Reading side-chain swaps in a nanobody against a DRBM domain-containing protein

The target, a DRBM domain-containing protein from Oscillospiraceae (possibly one domain of it): MLKEEIGKAAVRNSELTYYVYSSEQNSGICITQTKIESASGSVTGGHTRAVKLAQTLLRNLVFPDNLSEILDDYNLPDETVPKVET

The starting binder, a nanobody: DVQLVESGGGLVQAGGSLRVSCAASGRTSDLGAVGWFRQAPGKEREFVAAISWRGGITYYADSVKGRFTISRDSAKNTVYLQMNSLKPEDTAVYYCAAKDSRRGSRISRPETYDYWGQGTQVTVSS

The site spans target helix residues from Thr56 to Asp73, the loop from Leu61 to Phe63, and a strand edge running into Arg12. The binder meets it mainly with two loops, CDR2 and CDR3, while its framework Lys65 forms a salt bridge with the target's Asp73. Numbering is sequential along each chain rather than by antibody convention.

All structures and outcomes here are computed, and none has been measured. Each mutant is made from the best design so far and compared with it.

Problem: Is G104M, in CDR3, likely to strengthen binding?

Solution: No, it probably weakens it greatly, so the starting design stays. The binder's Gly104 only grazes the target's Phe63, and with methionine no reliable complex emerges. The loop may need glycine's small size or backbone freedom here.

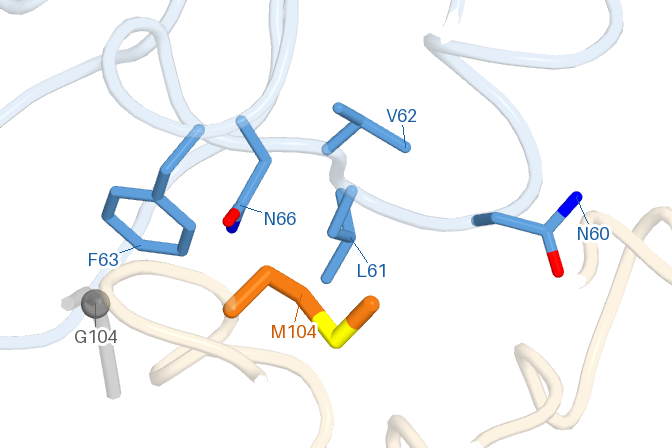
G104M laid onto the earlier pose near target Phe63, with the old side chain gray, the new one orange and target residues blue. Throughout, dashed lines are the polar contacts of just the one model drawn; some don't hold up in repeat predictions, and the text doesn't count them.

Problem: Is the binder predicted to bind the target better with R106K, in CDR3?

Solution: Yes, better, and this becomes the best design so far. The binder's Arg106 rests against the target's Asp65 and hydrogen-bonds with it. Lysine keeps the hydrogen bonding and forms a salt bridge with the target's Glu69, which suggests that its charge is better placed on this acidic patch.

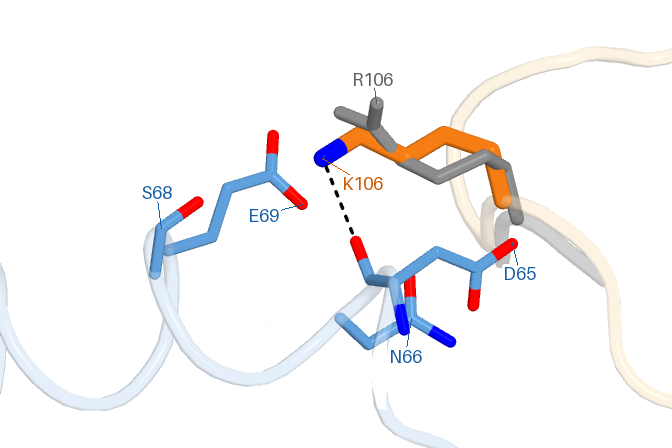
R106K beside target Asp65, Asn66, Ser68 and Glu69.

Problem: What is the expected binding outcome of R102M, in CDR3?

Solution: Probably greatly diminished binding, and the swap is dropped. The binder's Arg102 lies against the target's Val11 and Arg12, putting two positive charges close together. Methionine removes that repulsion, yet the mutant finds no dependable placement. The contacts do not explain why.

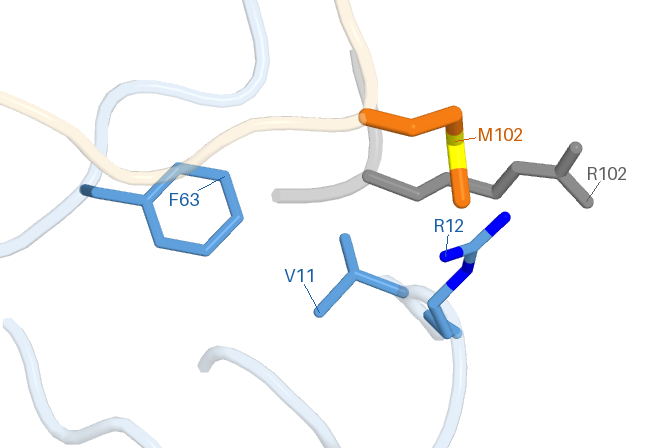
R102M beside target Val11, Arg12 and Phe63.

Problem: Are R54H and I57T, together in CDR2, likely to strengthen binding?

Solution: No, they probably weaken it greatly, and neither is kept. The binder's Arg54 hydrogen-bonds to the backbone of target Arg59, while its Ile57 nestles against target Thr56, Leu57, Asn60 and Ile70. The mutant has no credible docking. Smaller, polar threonine may cover that largely hydrophobic patch poorly, but either swap could be responsible.

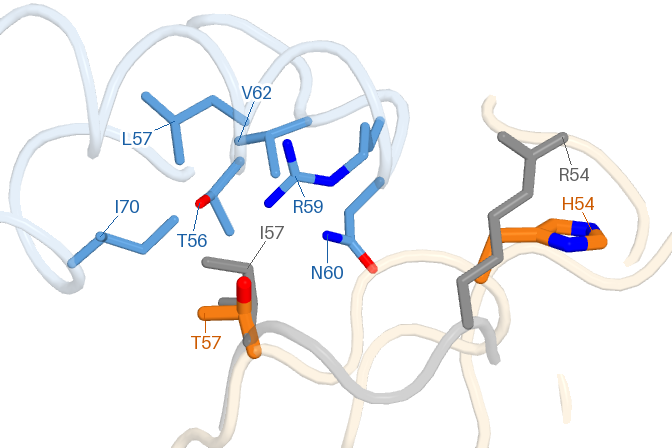
R54H and I57T laid onto the earlier pose near target Thr56, Leu57, Arg59, Asn60 and Ile70.

Problem: Is the binder predicted to bind better with R54K, in CDR2?

Solution: No, about the same, so arginine stays. Lysine gives up the hydrogen bond to the backbone of target Arg59 and only brushes Arg59 and Asn60. Meanwhile the backbone of the binder's Gly55 gains a hydrogen bond to that Asn60, perhaps offsetting the loss.

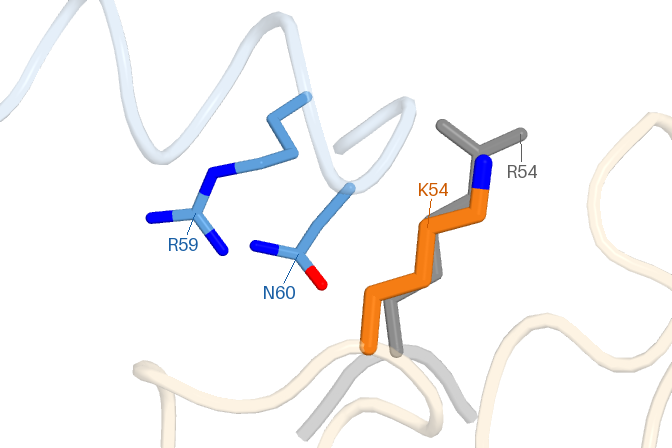
R54K beside target Arg59 and Asn60.

Problem: What is the expected binding outcome of G55D with Y59K, both in CDR2?

Solution: Probably much weaker binding, and both are discarded. The binder's Gly55 sits lightly by target Asn60, and its Tyr59 leans on target Asn66 and Ile70. The mutant's position on the target is uncertain. Aspartate might strain the loop, or lysine might replace the aromatic ring poorly; this pair cannot separate the two.

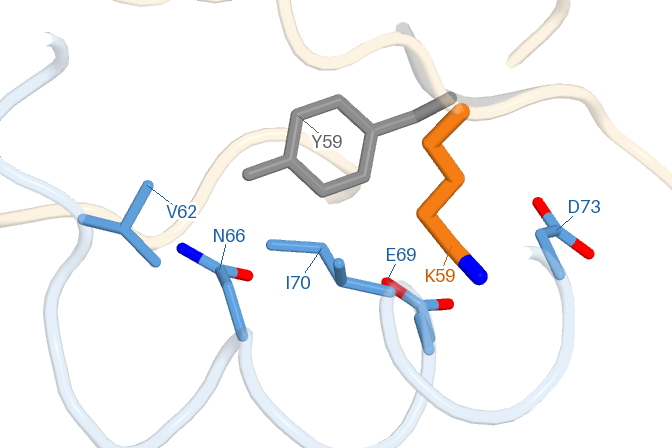
Y59K laid onto the earlier pose near target Asn66, Glu69 and Ile70.

Problem: Are G104L and K106R, together in CDR3, likely to strengthen binding?

Solution: No, they probably weaken it greatly, and neither is carried forward. The binder's Gly104 skims target Phe63 and Asp65, and its Lys106 pairs with target Glu69. After the swaps, no trustworthy complex forms. The starting design docks with Arg106, so leucine at 104 is the likelier cause.

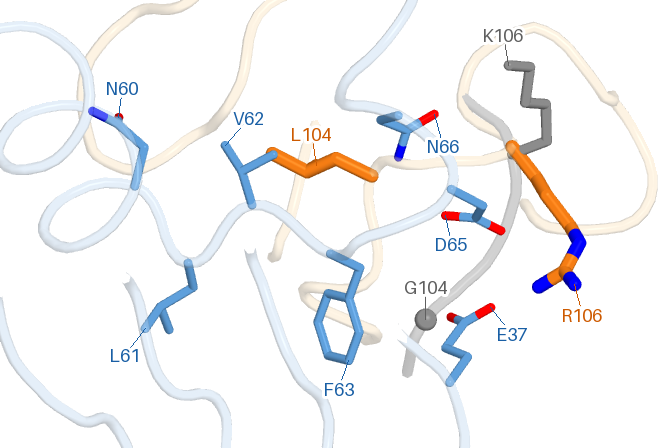
G104L and K106R laid onto the earlier pose near target Phe63, Asp65 and Asn66.

Problem: Is the binder predicted to bind better with S52N, in CDR2?

Solution: No, about the same, and serine remains. Asparagine still touches target Asn60 but lacks serine's hydrogen bond to it. The backbones of the binder's Arg54 and Gly55 bond to Asn60 instead, while its Ile57 and Tyr59 lose contact with target Asn60 and Asn66, respectively. The gains and losses seem to cancel.

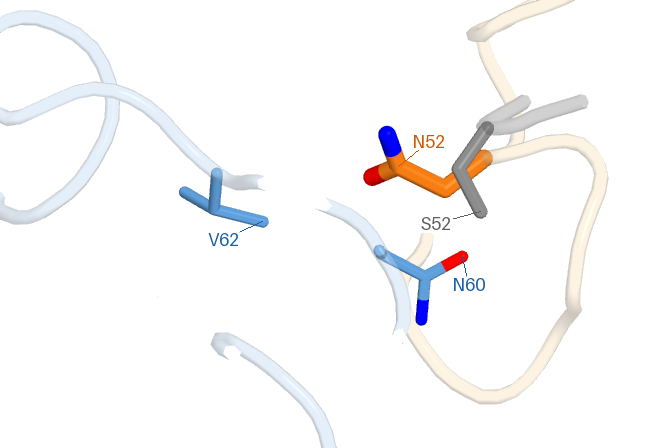
S52N beside target Asn60 and Val62.

Problem: What is the expected binding outcome of K106S, in CDR3?

Solution: Probably sharply diminished binding, so lysine stays. The binder's Lys106 hydrogen-bonds with target Asp65 and forms a salt bridge with Glu69, whereas the serine mutant cannot be placed reliably. Since both arginine and lysine allow docking, this acidic surface appears to prefer a long, positive side chain.

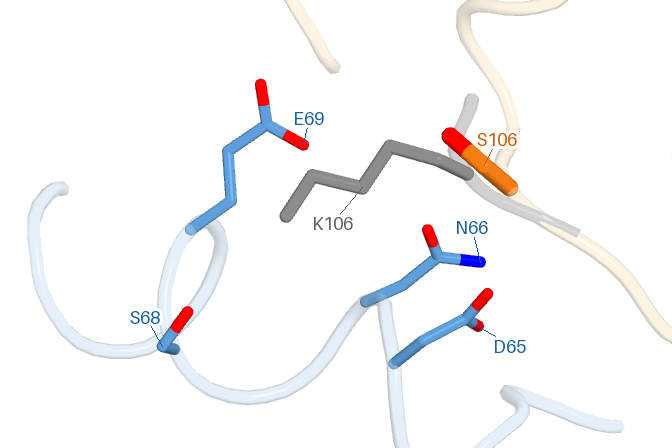
K106S beside target Asp65, Asn66, Ser68 and Glu69.

Problem: Is G104V, in CDR3, likely to strengthen binding?

Solution: No, it probably weakens it greatly, and glycine is retained. The binder's Gly104 makes only glancing contact with target Phe63 and Asp65, yet valine, like methionine and leucine, leaves no convincing complex. A residue with little contact may still matter by letting the loop take its shape.

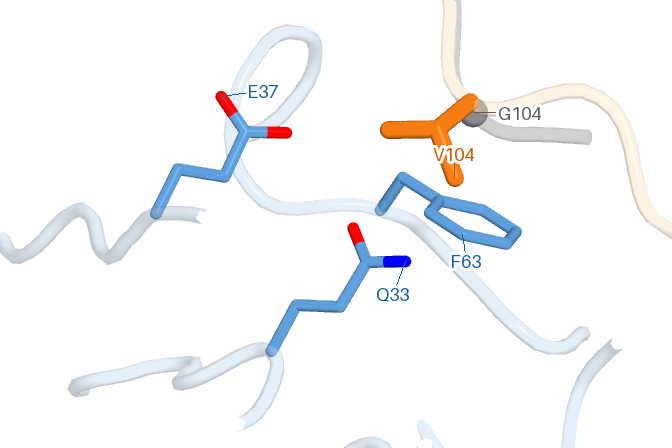
G104V laid onto the earlier pose near target Gln33, Glu37 and Phe63.

Problem: Is the binder predicted to bind better with R102Q, in CDR3?

Solution: Yes, better, making this the best design so far. Glutamine stays against target Arg12 without arginine's like charge and hydrogen-bonds to its backbone. The gain comes even though the binder's Lys106 loses its salt bridge with target Glu69. Charge relief may help, but it cannot be the whole explanation, since R102M also removes the charge.

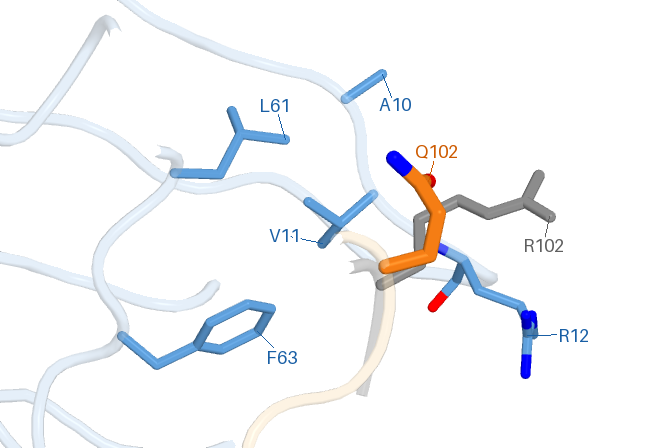
R102Q beside target Ala10, Val11 and Arg12.

Problem: What is the expected binding outcome of S101L with I107N, both in CDR3?

Solution: Probably diminished binding, and the pair is set aside. The binder's Ser101 is only loosely near target Leu61 and Phe63, while leucine presses against Asn60 and Leu61. Its Ile107 touches target Asn66 and bonds to it through the backbone, while asparagine's backbone bonds to Glu69 instead.

Elsewhere the binder gains contacts with target Glu69 and Asp73, but loses packing against Asn60 and Asn66, along with the salt bridge from its Asp100 to target Arg12. The interface seems to shift unfavorably, though neither swap can be singled out.

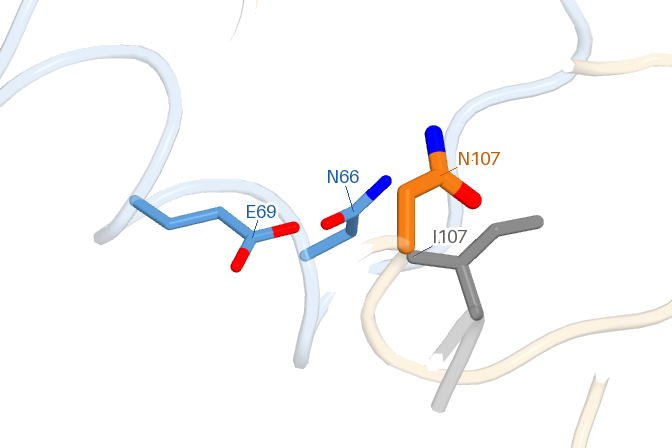
I107N beside target Asn66 and Glu69.

Problem: Is S105G, in CDR3, likely to strengthen binding?

Solution: Yes, likely, and it joins the best design so far. Serine and glycine make the same backbone hydrogen bond to target Asn66. The binder's Gln102 now reaches target Val11 and its Arg103 no longer sits close to the like-charged target Arg12, although its Ile107 loses packing against Asn66. Glycine may let the loop settle more comfortably.

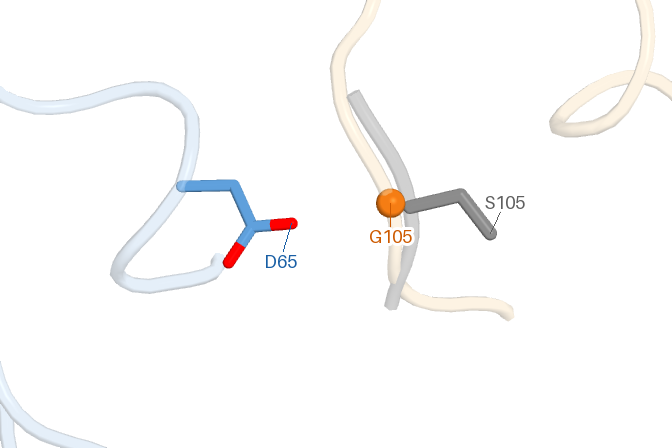
S105G beside target Asp65.

Problem: Is the binder predicted to bind better with S52G in CDR2 and Q102M in CDR3?

Solution: Yes, better, and both enter the best design so far. Glycine gives up serine's hydrogen bond and most of its contact with target Asn60, but the backbone of the binder's Trp53 now bonds to that residue and its Arg54 rests against it. Methionine loses glutamine's hydrogen bonds with target Arg12 while still lying along Val11 and Arg12. The binder's Ile107 also regains packing against target Asn66.

Neither swap can take the credit alone. Methionine at 102 fared badly earlier, so its effect apparently depends on the surrounding sequence.

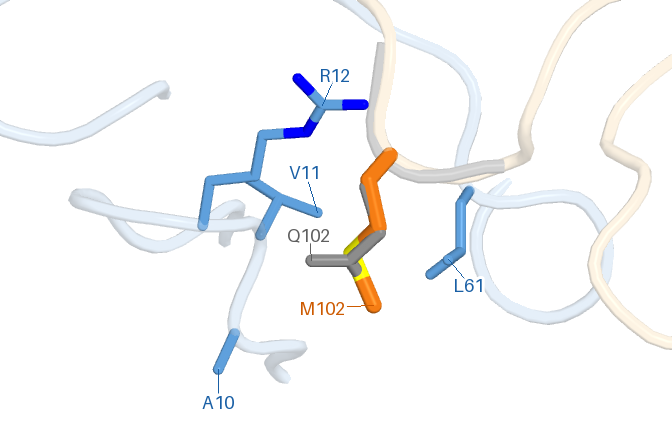
Q102M beside target Ala10, Val11, Arg12 and Leu61.

Problem: What is the expected binding outcome of G56T, in CDR2?

Solution: Probably greatly diminished binding, so glycine stays. The binder's Gly56 just grazes target Thr56 and Arg59, and threonine makes no lasting contact. Nearby, the binder's Trp53 and Gly55 lose backbone hydrogen bonds to target Asn60 and Arg59, respectively, and its Arg54 loses packing against Asn60. A branched side chain may distort this turn.

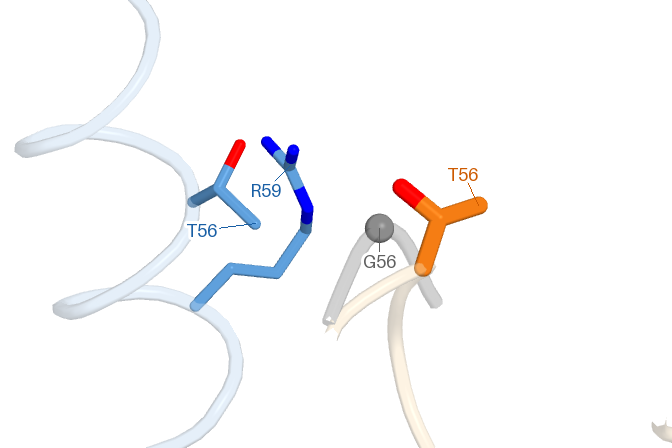
G56T beside target Thr56 and Arg59.

Problem: Is R54L, in CDR2, likely to strengthen binding?

Solution: No, it probably weakens it greatly, and arginine is kept. The binder's Arg54 lies along target Arg59 and Asn60 and bonds to both through its backbone. Leucine contacts target Leu61 instead, and the binder's Trp53 loses its bond to Asn60. Since lysine was tolerated earlier, a long, polar-tipped side chain may help hold the loop in place.

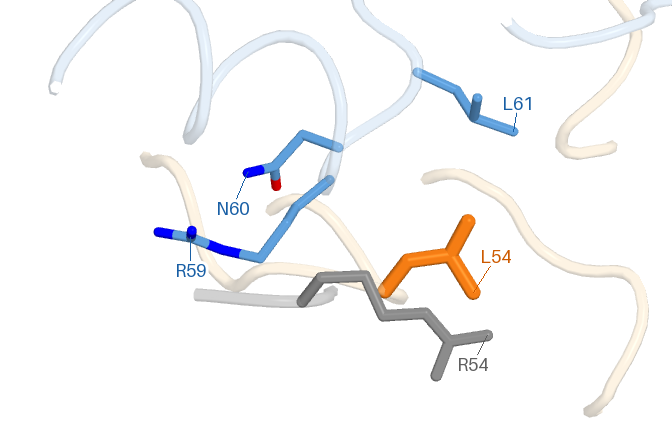
R54L beside target Arg59, Asn60 and Leu61.

Problem: Is the binder predicted to bind better with G105E, in CDR3?

Solution: No, worse, and the swap is dropped. Glutamate keeps glycine's backbone hydrogen bond to target Asn66, but the binder's Asp100 loses its salt bridge with target Arg12. A larger, negative side chain near target Asp65 may push the loop out of position.

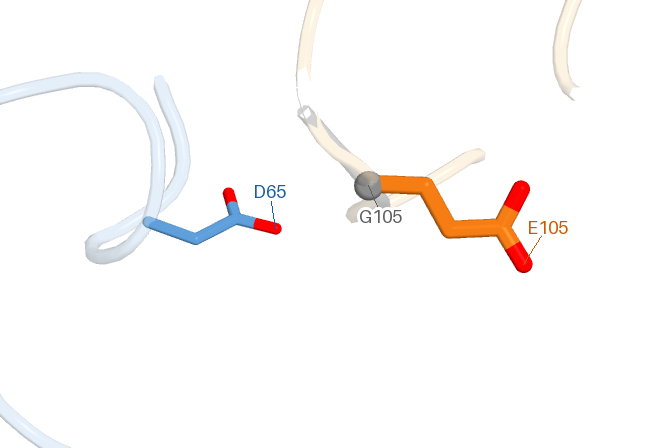
G105E beside target Asp65.

The best design overall carries S52G, R102M, S105G and R106K, and is predicted to bind far better than the start, with a confidently modelled interface: DVQLVESGGGLVQAGGSLRVSCAASGRTSDLGAVGWFRQAPGKEREFVAAIGWRGGITYYADSVKGRFTISRDSAKNTVYLQMNSLKPEDTAVYYCAAKDSMRGGKISRPETYDYWGQGTQVTVSS

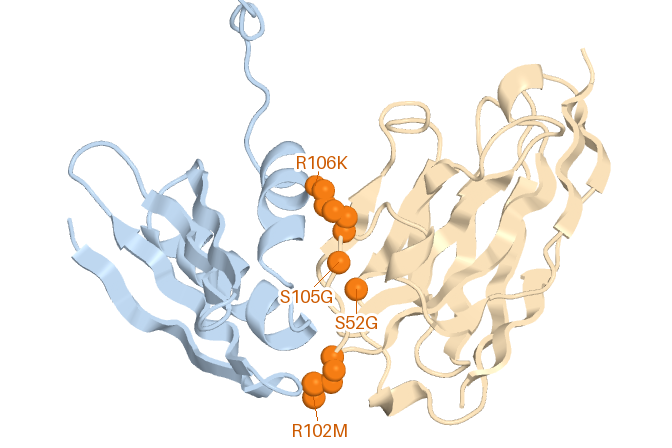
The final complex, with the target pale blue, the binder pale orange and side chains that differ from the start as orange spheres.

The predictions favor a binder that grips this target largely through its backbone: positions 53 to 55 against target Arg59 and Asn60, and positions 105 to 107 against target Asp65 and Asn66. Glycine is preferred at binder positions 56, 104 and 105, probably to preserve the loop shapes, and is accommodated at 52.

Among the binder's side chains, the predictions favor arginine or lysine at 54, lysine at 106 by the acidic patch, and an uncharged residue at 102 along target Val11 and Arg12, either glutamine or, in the right surroundings, methionine. The final model also keeps Ile57 and Tyr59 against the hydrophobic patch around target Ile70, and salt bridges from binder Asp100 and Lys65 to target Arg12 and Asp73, respectively, though none of these binder residues is tested alone. The swaps to avoid are those that put bulk at 56 or 104, leucine at 54, glutamate at 105 or a short, neutral serine at 106.